The target is a RidA family protein.

Target sequence: MPADRTPVTAQGAPRPGGPYSHGIRTAGPLLFLAGQVPIDPATNQQVGGPIEQQAGQALENLRTVAAAAGGRLEDAVSVRVFLADMADFPALNEVYRRYFAEPFPARTTIQSNLPGFAVEIDAVIALPPEAT

Starting binder sequence: ENYDYKESGKLSEDQVIGEIEMLVKSMKLLFKRKDQNNPKHIAIYKEFQKAIDELYELREKGKFGSDEFYDLANKALNAHKELRDS

This is the structural model for those sequences.
């Protein structure tokens, strides 16, 4: 039962330069996820190490919350990524592409102060239509 | 654990090139933060630049998406990771 997600194509816009869409149109319903940081839910402790491990844990945490609401992380329409260090952006994209495919969510990635984490990620998820 | 652009999902040529351009920008930022007189750091940066130059040459020859293209892209990404971790 796929959620409704339609990528926007704009002839006059710059070409997408990564694993993102310029926009995603949806009829909803929508699930708004709070940002996740690299905390391992099995131990409730911070996952350290390189960005690949930390981003993977944050994305898995988002997937778990999405599933609890009957949604799938791959049905995100909007994603925000907050990086402590923008030099991590290429490695973040490597991990990110394991969780998303076309049509990729709309995305913004910025550098931000984070309290001891390399990354925080939030998402808005399109949910399957309710049965009527 | 090498990043493999060929295995990274179904990215278009524009998307792959955009990621390469971001990788180049990121590598410049990273190198400016390293000891630019350290011979190891200099060698890694030169290896990266050579891989990028060859990658763009292949693209100009219509070789985007070849195994050689992706091997060069992965070599550049690995050089970036090596400098990051050094």
């Amino acid at each position: 039962m796929p959620a409704d997600r339609t990528p926007v194509t704009a002839q006059g816009a710059p070409r997408p330069g990564g694993p993102y869409s310029h926009g995603i149109r949806t009829a909803g319903p929508l699930l708004f996820l709070a940002g996740q940081v690299p905390i391992d839910p099995a131990t409730n402790q911070q996952v350290g190490g390189p960005i690949e491990q930390q981003a993977g844990q944050a994305l898995e945490n988002l997937r778990t919350v999405a599933a609890a609401a009957g949604g799938r992380l791959e049905d995100a329409v909007s994603v925000r990524v907050f990086l402590a260090d923008m030099a991590d952006f290429p490695a973040l994209n490597e991990v990110y592409r394991r969780y998303f495919a076309e049509p990729f969510p709309a995305r913004t990635t910025i550098q931000s102060n984070l309290p001891g984490f390399a990354v925080e990620i939030d998402a808005v998820i399109a949910l399957p239509p309710e049965a009527t | 654990e090498n990043y493999d652009y060929k295995e990274s999902g179904k990215l278009s040529e524009d998307q792959v090139i955009g990621e390469i351009e971001m990788l180049v920008k990121s590598m410049k930022l990273l190198f400016k933060r390293k000891d630019q007189n350290n011979p190891k750091h200099i060698a890694i940066y030169k290896e990266f630049q050579k891989a990028i130059d060859e990658l763009y040459e292949l693209r100009e020859k219509g070789k985007f998406g070849s195994d050689e293209f992706y091997d060069l892209a992965n070599k550049a990404l690995n050089a970036h990771k090596e400098l990051r971790d050094s």

Every structure and binding effect here, however plausible, was computed rather than measured.

## Position 19

Our first mutant, Glu19 to Asp, was flagged by the prediction as probably looser than the starting design. From the binder's helix 2, the glutamate had formed a salt bridge with target Arg97, rested against Pro19 and made a backbone hydrogen bond with Gly17. Aspartate keeps the charge but is one carbon shorter, so reach may have mattered, although the mutant could not be placed reliably.

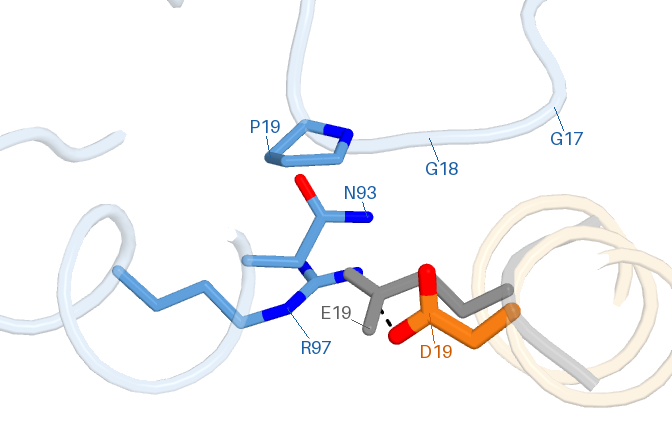
Glu19 to Asp near target Gly17, Pro19 and Arg97, with the old side chain gray, the new one orange and the target's residues blue. Dashes in these pictures mark polar contacts in a single prediction; the text follows the consensus of the predictions, so the two can differ.

## Positions 33 and 84

Relative to the start, Arg33 to Tyr with Arg84 to Leu was predicted to bind far worse. The arginines, in helices 2 and 4, had paired with target Asp85 and Glu52 respectively. Neutral replacements cannot form those salt bridges, but with no trustworthy model we could not divide the blame.

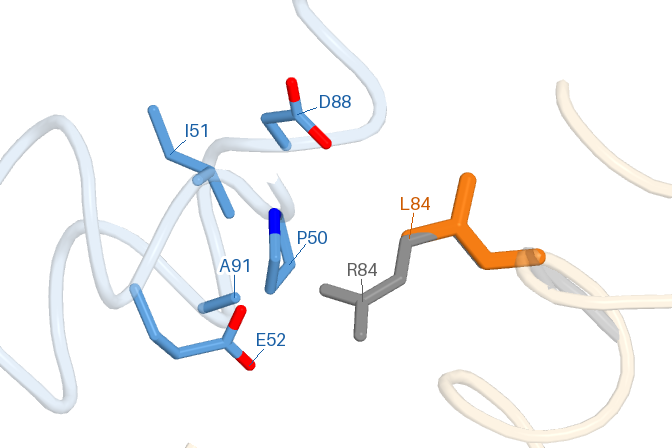
Arg84 to Leu, laid onto the earlier design's pose, near target Ile51, Glu52 and Ala91.

## Positions 19 and 33

Introducing Glu19 to Leu and Arg33 to His sharply decreased predicted affinity. The binding arrangement was uncertain, but leucine has no charge to offer target Arg97, and histidine is short and mostly neutral, a poor partner for Asp85. Either loss could have contributed.

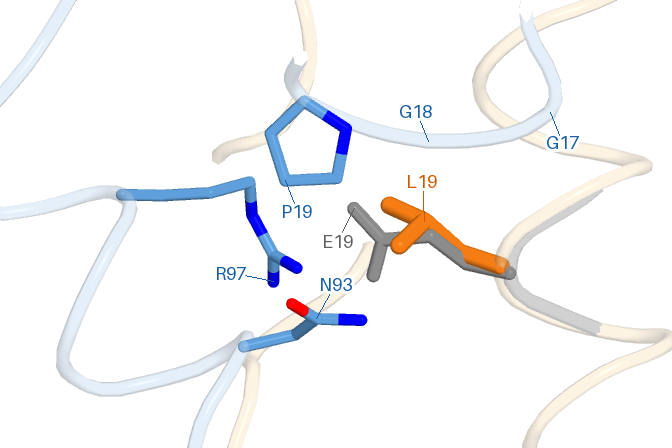
Glu19 to Leu, laid onto the earlier design's pose, near target Gly17, Pro19 and Arg97.

## Positions 1 and 11

We compared Glu1 to Arg plus Leu11 to Phe with the start, and predicted binding was about equivalent. Neither residue at position 1 held a lasting contact. In the loop before helix 2, phenylalanine kept leucine's contacts with target Arg97 and Phe104 but lost Pro19. Other contacts with the target's loop at residues 15 to 18 came and went, perhaps balancing out.

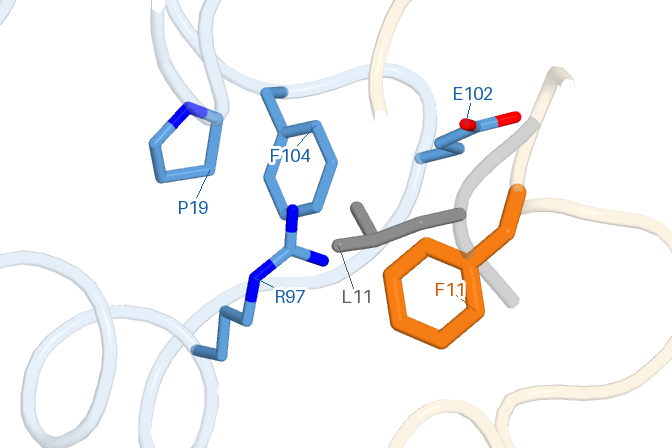
Leu11 to Phe among target Pro19, Arg97 and Phe104.

## Position 84

Arg84 to Tyr, on its own, came out of the modelling as probably looser than the start. Giving up the salt bridge to target Glu52 may have been costly in this design, though no dependable model showed what the tyrosine did instead.

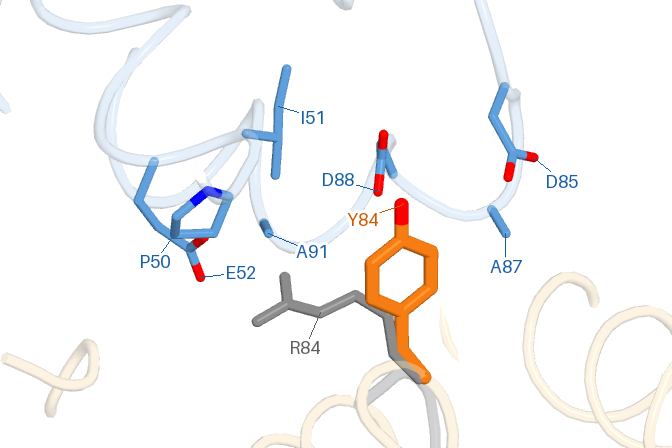
Arg84 to Tyr, laid onto the earlier design's pose, near target Ile51, Glu52 and Ala91.

## Positions 3 and 18

Against the start, the binder carrying Tyr3 to Phe and Gly18 to Ser was expected to bind much worse. Tyr3, in the opening loop, had lain against target Glu94 and Arg97 and hydrogen-bonded to both. Binder Gly18, in helix 2, had just grazed target Gly17. Phenylalanine lacks the hydroxyl, and serine adds bulk where space may be short, but no reliable structure emerged to separate these explanations.

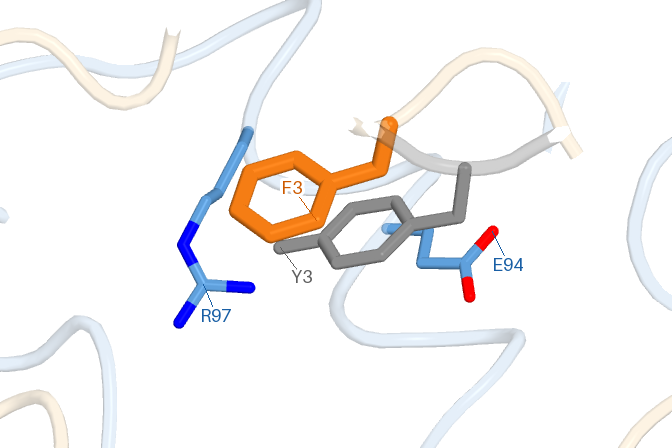
Tyr3 to Phe beside target Glu94 and Arg97.

## Positions 3 and 11

Introducing Tyr3 to Trp and Leu11 to Ile left predicted affinity about unchanged. Tryptophan kept the packing and the backbone hydrogen bond to target Glu94, but lost the hydrogen bond to Arg97, which therefore seemed dispensable here. Isoleucine gave up target Pro19 and Phe104 and only brushed Arg97. New contacts from binder Ile17, Glu19 and Met22 may have compensated.

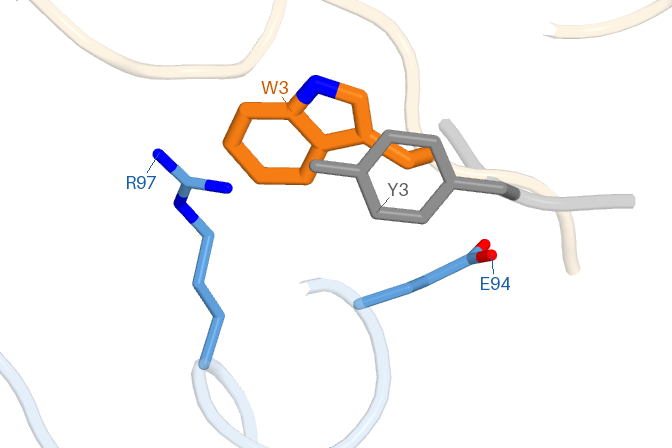
Tyr3 to Trp beside target Glu94 and Arg97.

## Positions 1 and 5

Next came Glu1 to Leu with Tyr5 to His, whose computed binding was judged about equal to the start's. Leucine made a glancing contact with target Glu94, while histidine, in helix 1, lost tyrosine's faint touch on Arg97. Both positions lay at the fringe of the interface, which may explain the indifference.

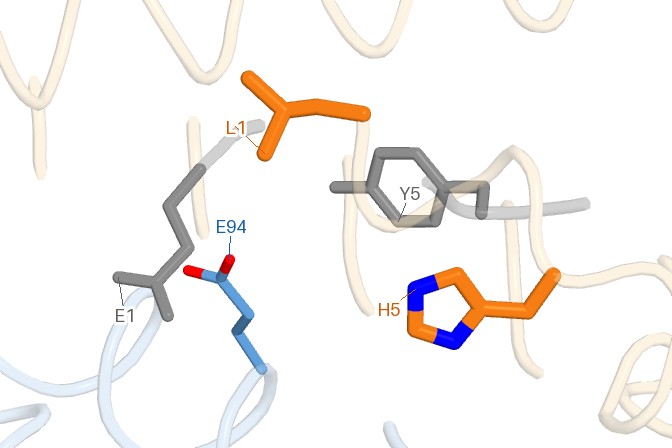
Glu1 to Leu and Tyr5 to His, with the old binder laid onto the new pose and target Glu94 drawn.

## Position 33

Arg33 to Gly was predicted to be looser than the start, which remained the best design so far. The complex could not be modelled with confidence. Glycine removes the salt bridge to target Asp85 and can also destabilize a helix. All three mutants lacking Arg33 had fared worse, consistent with a need for its charge.

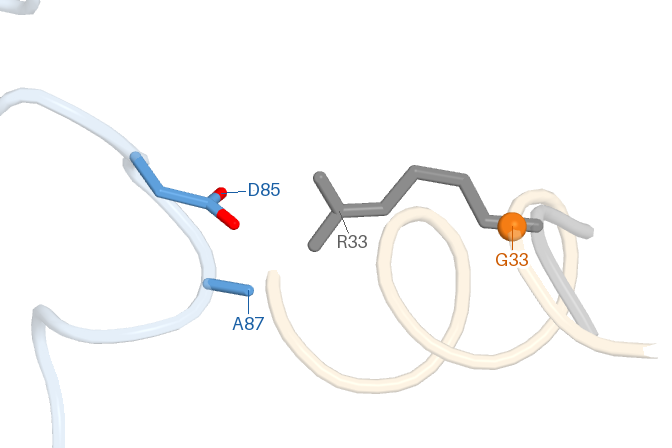
Arg33 to Gly near target Asp85 and Ala87.

## Positions 2 and 80

Relative to the start, Asn2 to Ser with His80 to Tyr was predicted to bind better, and we carried both forward. Serine, like asparagine, only skimmed target Glu94. In helix 4, tyrosine kept histidine's hydrogen bond to the backbone of target Ala87 and its contact with Pro90, while binder Ser26 lost its own bond to Ala87. A larger ring might cover the proline better, but the contacts did not explain the gain or assign it to either mutation.

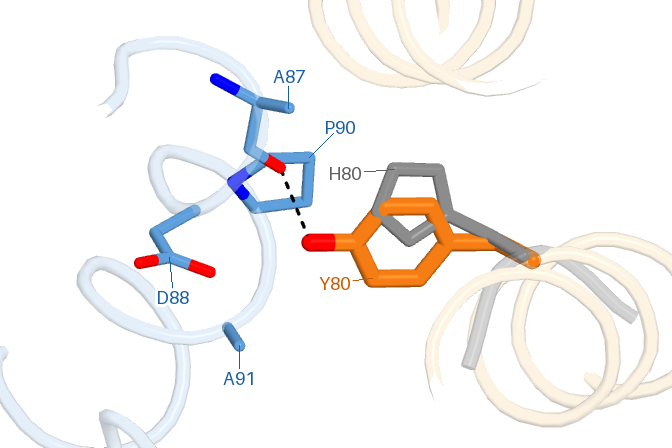
His80 to Tyr beside target Ala87 and Pro90.

## Position 19 again

Introducing Glu19 to Asp into the new best design decreased its predicted affinity. This time we could see the contacts: aspartate kept the salt bridge to target Arg97 but lost the packing against Pro19 and Arg97 and the backbone bond with Gly17. Binder Leu11 also lost target Phe104. Charge alone was apparently insufficient without glutamate's length.

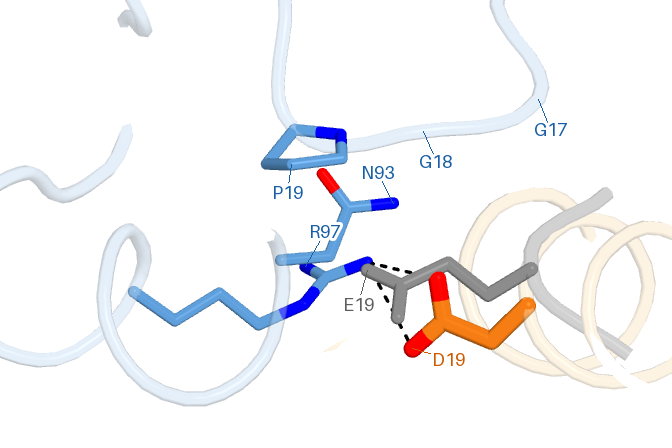
Glu19 to Asp near target Gly17, Pro19 and Arg97.

## Positions 10 and 18

We weighed Lys10 to Trp plus Gly18 to Gln against the best design so far, and predicted binding was far worse. Lys10, in helix 1, had only brushed target Glu102, and no credible placement was found for the mutant. Both mutants enlarging binder Gly18 had now done badly, suggesting crowding near target Gly17, although each carried a second mutation.

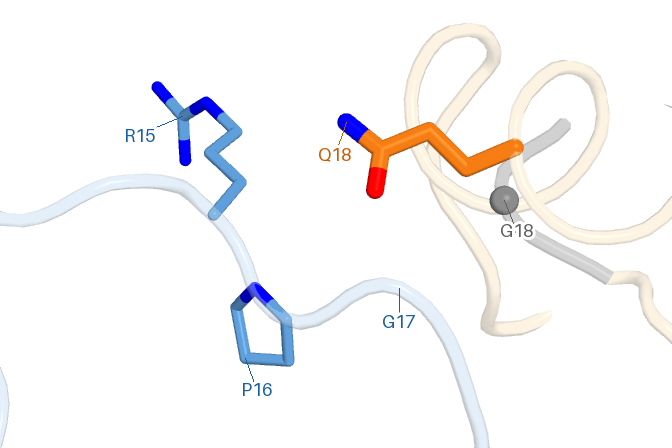
Binder Gly18 to Gln beside target Arg15, Pro16 and Gly17.

## Positions 11 and 84

Leu11 to Arg with Arg84 to Tyr was about indistinguishable in predicted binding from the best design so far. Arg11 traded leucine's packing for a salt bridge to target Glu102 and a hydrogen bond to the backbone of Gly18, but sat near the like-charged Arg97. Tyr84 exchanged the Glu52 salt bridge for contact with target Pro50, Ile51 and Ala91, including a hydrogen bond to Ile51's backbone. Since Tyr84 alone had hurt the starting design, its effect seemed to depend on the surrounding sequence.

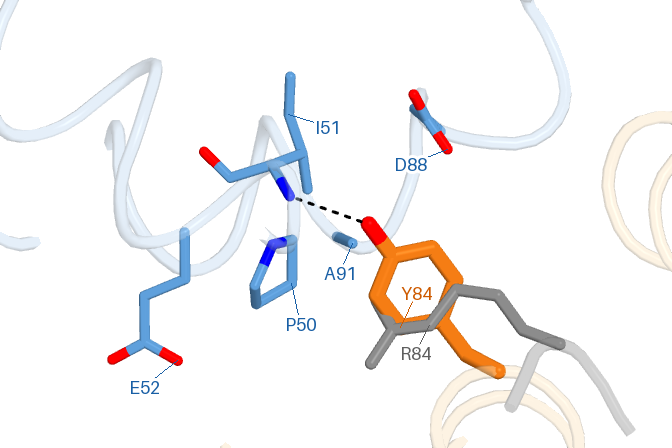
Arg84 to Tyr among target Pro50, Ile51, Glu52 and Ala91.

## Positions 22 and 30

Compared with the best design so far, Met22 to Ile with Leu30 to Ile was predicted to bind far better, and we kept both. Along helix 2, Ile22 retained methionine's contact with target Phe89 and added Pro90, while Ile30 settled against Ala87, which leucine had hardly reached. These branched, nonpolar side chains plausibly fitted the hydrophobic patch more snugly, though neither was tried alone.

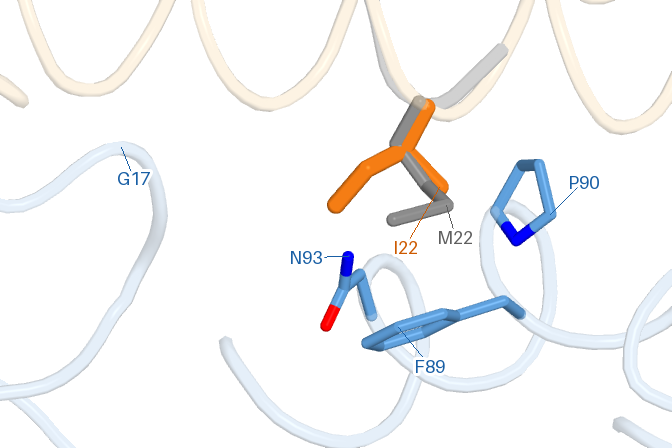
Met22 to Ile beside target Phe89 and Pro90.

## Position 15

Introducing Gln15 to Arg into the binder left its predicted affinity about the same. This helix 2 position kept its contacts with target Gly18, turned a hydrogen bond with Glu102 into a salt bridge, and added Phe104 and a hydrogen bond to the backbone of Tyr20. Binder Leu11, however, lost target Arg97. The extra contacts brought no evident benefit, so glutamine stayed.

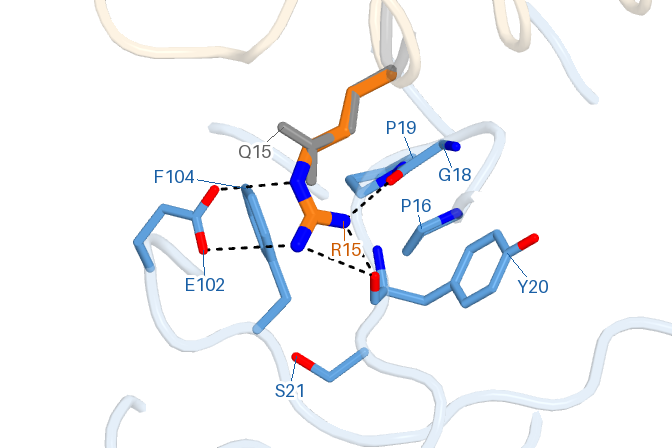
Binder Gln15 to Arg among target Gly18, Tyr20, Glu102 and Phe104.

## Position 5

We compared Tyr5 to Lys with the best design so far; its predicted binding was better, and we kept it. Tyrosine had scarcely touched target Arg97, and lysine made no persistent contact. Nearby, binder Ser2 gained contact with target Glu94 and hydrogen bonds to Arg97, while Tyr3, Ser8 and Glu19 each lost a contact. The benefit was perhaps indirect, through a resettled N-terminus. Removing tyrosine was probably not the whole story, since the earlier His5 mutant had shown no gain.

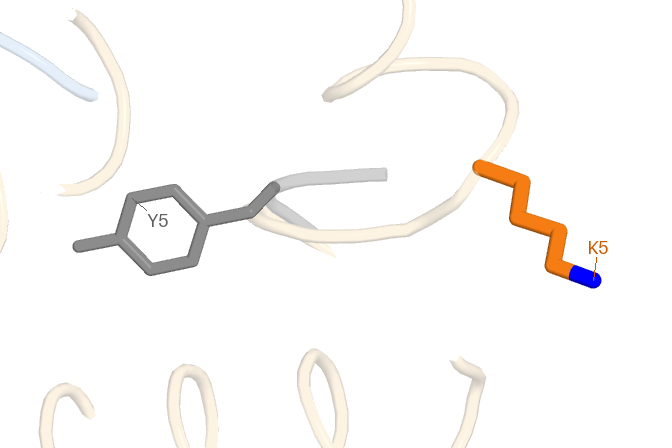
Tyr5 to Lys, with the old binder laid onto the new pose and no target residue near enough to draw.

## The resulting design

That mutant was the overall best, predicted to bind far better than the start, with a confidently modelled interface. It carried Asn2 to Ser, Tyr5 to Lys, Met22 to Ile, Leu30 to Ile and His80 to Tyr.

Final binder sequence: ESYDKKESGKLSEDQVIGEIEILVKSMKLIFKRKDQNNPKHIAIYKEFQKAIDELYELREKGKFGSDEFYDLANKALNAYKELRDS

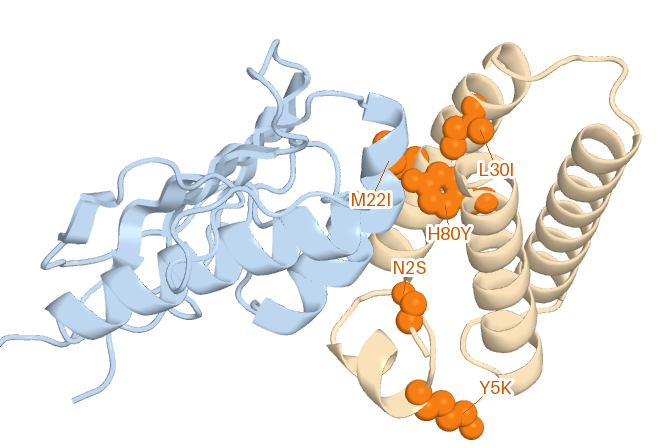
The whole final complex, with the target pale blue, the binder pale orange and side chains that differ from the start as orange spheres.

So what did this target want? The predictions favored nonpolar cover for target Ala87, Phe89 and Pro90, supplied by binder Ile22, Leu23, Leu29 and Ile30, with Ser26 alongside and Tyr80 adding a ring and a hydrogen bond.

Around that patch they favored matched charges: a full-length Glu19 for target Arg97, Arg33 for Asp85 and, less strictly, Arg84 for Glu52. Binder Asp14 and Lys81 also paired with target Arg15 and Glu94, but were never varied. At the edge, a small polar Ser2 met target Arg97, with lysine preferred to tyrosine at position 5. Position 15 accepted either long hydrogen-bond donor, and position 11 tolerated varied side chains in paired mutations.

The predictions argued against shortening Glu19, removing the charge of Arg33 and, more tentatively, adding any bulk at binder Gly18.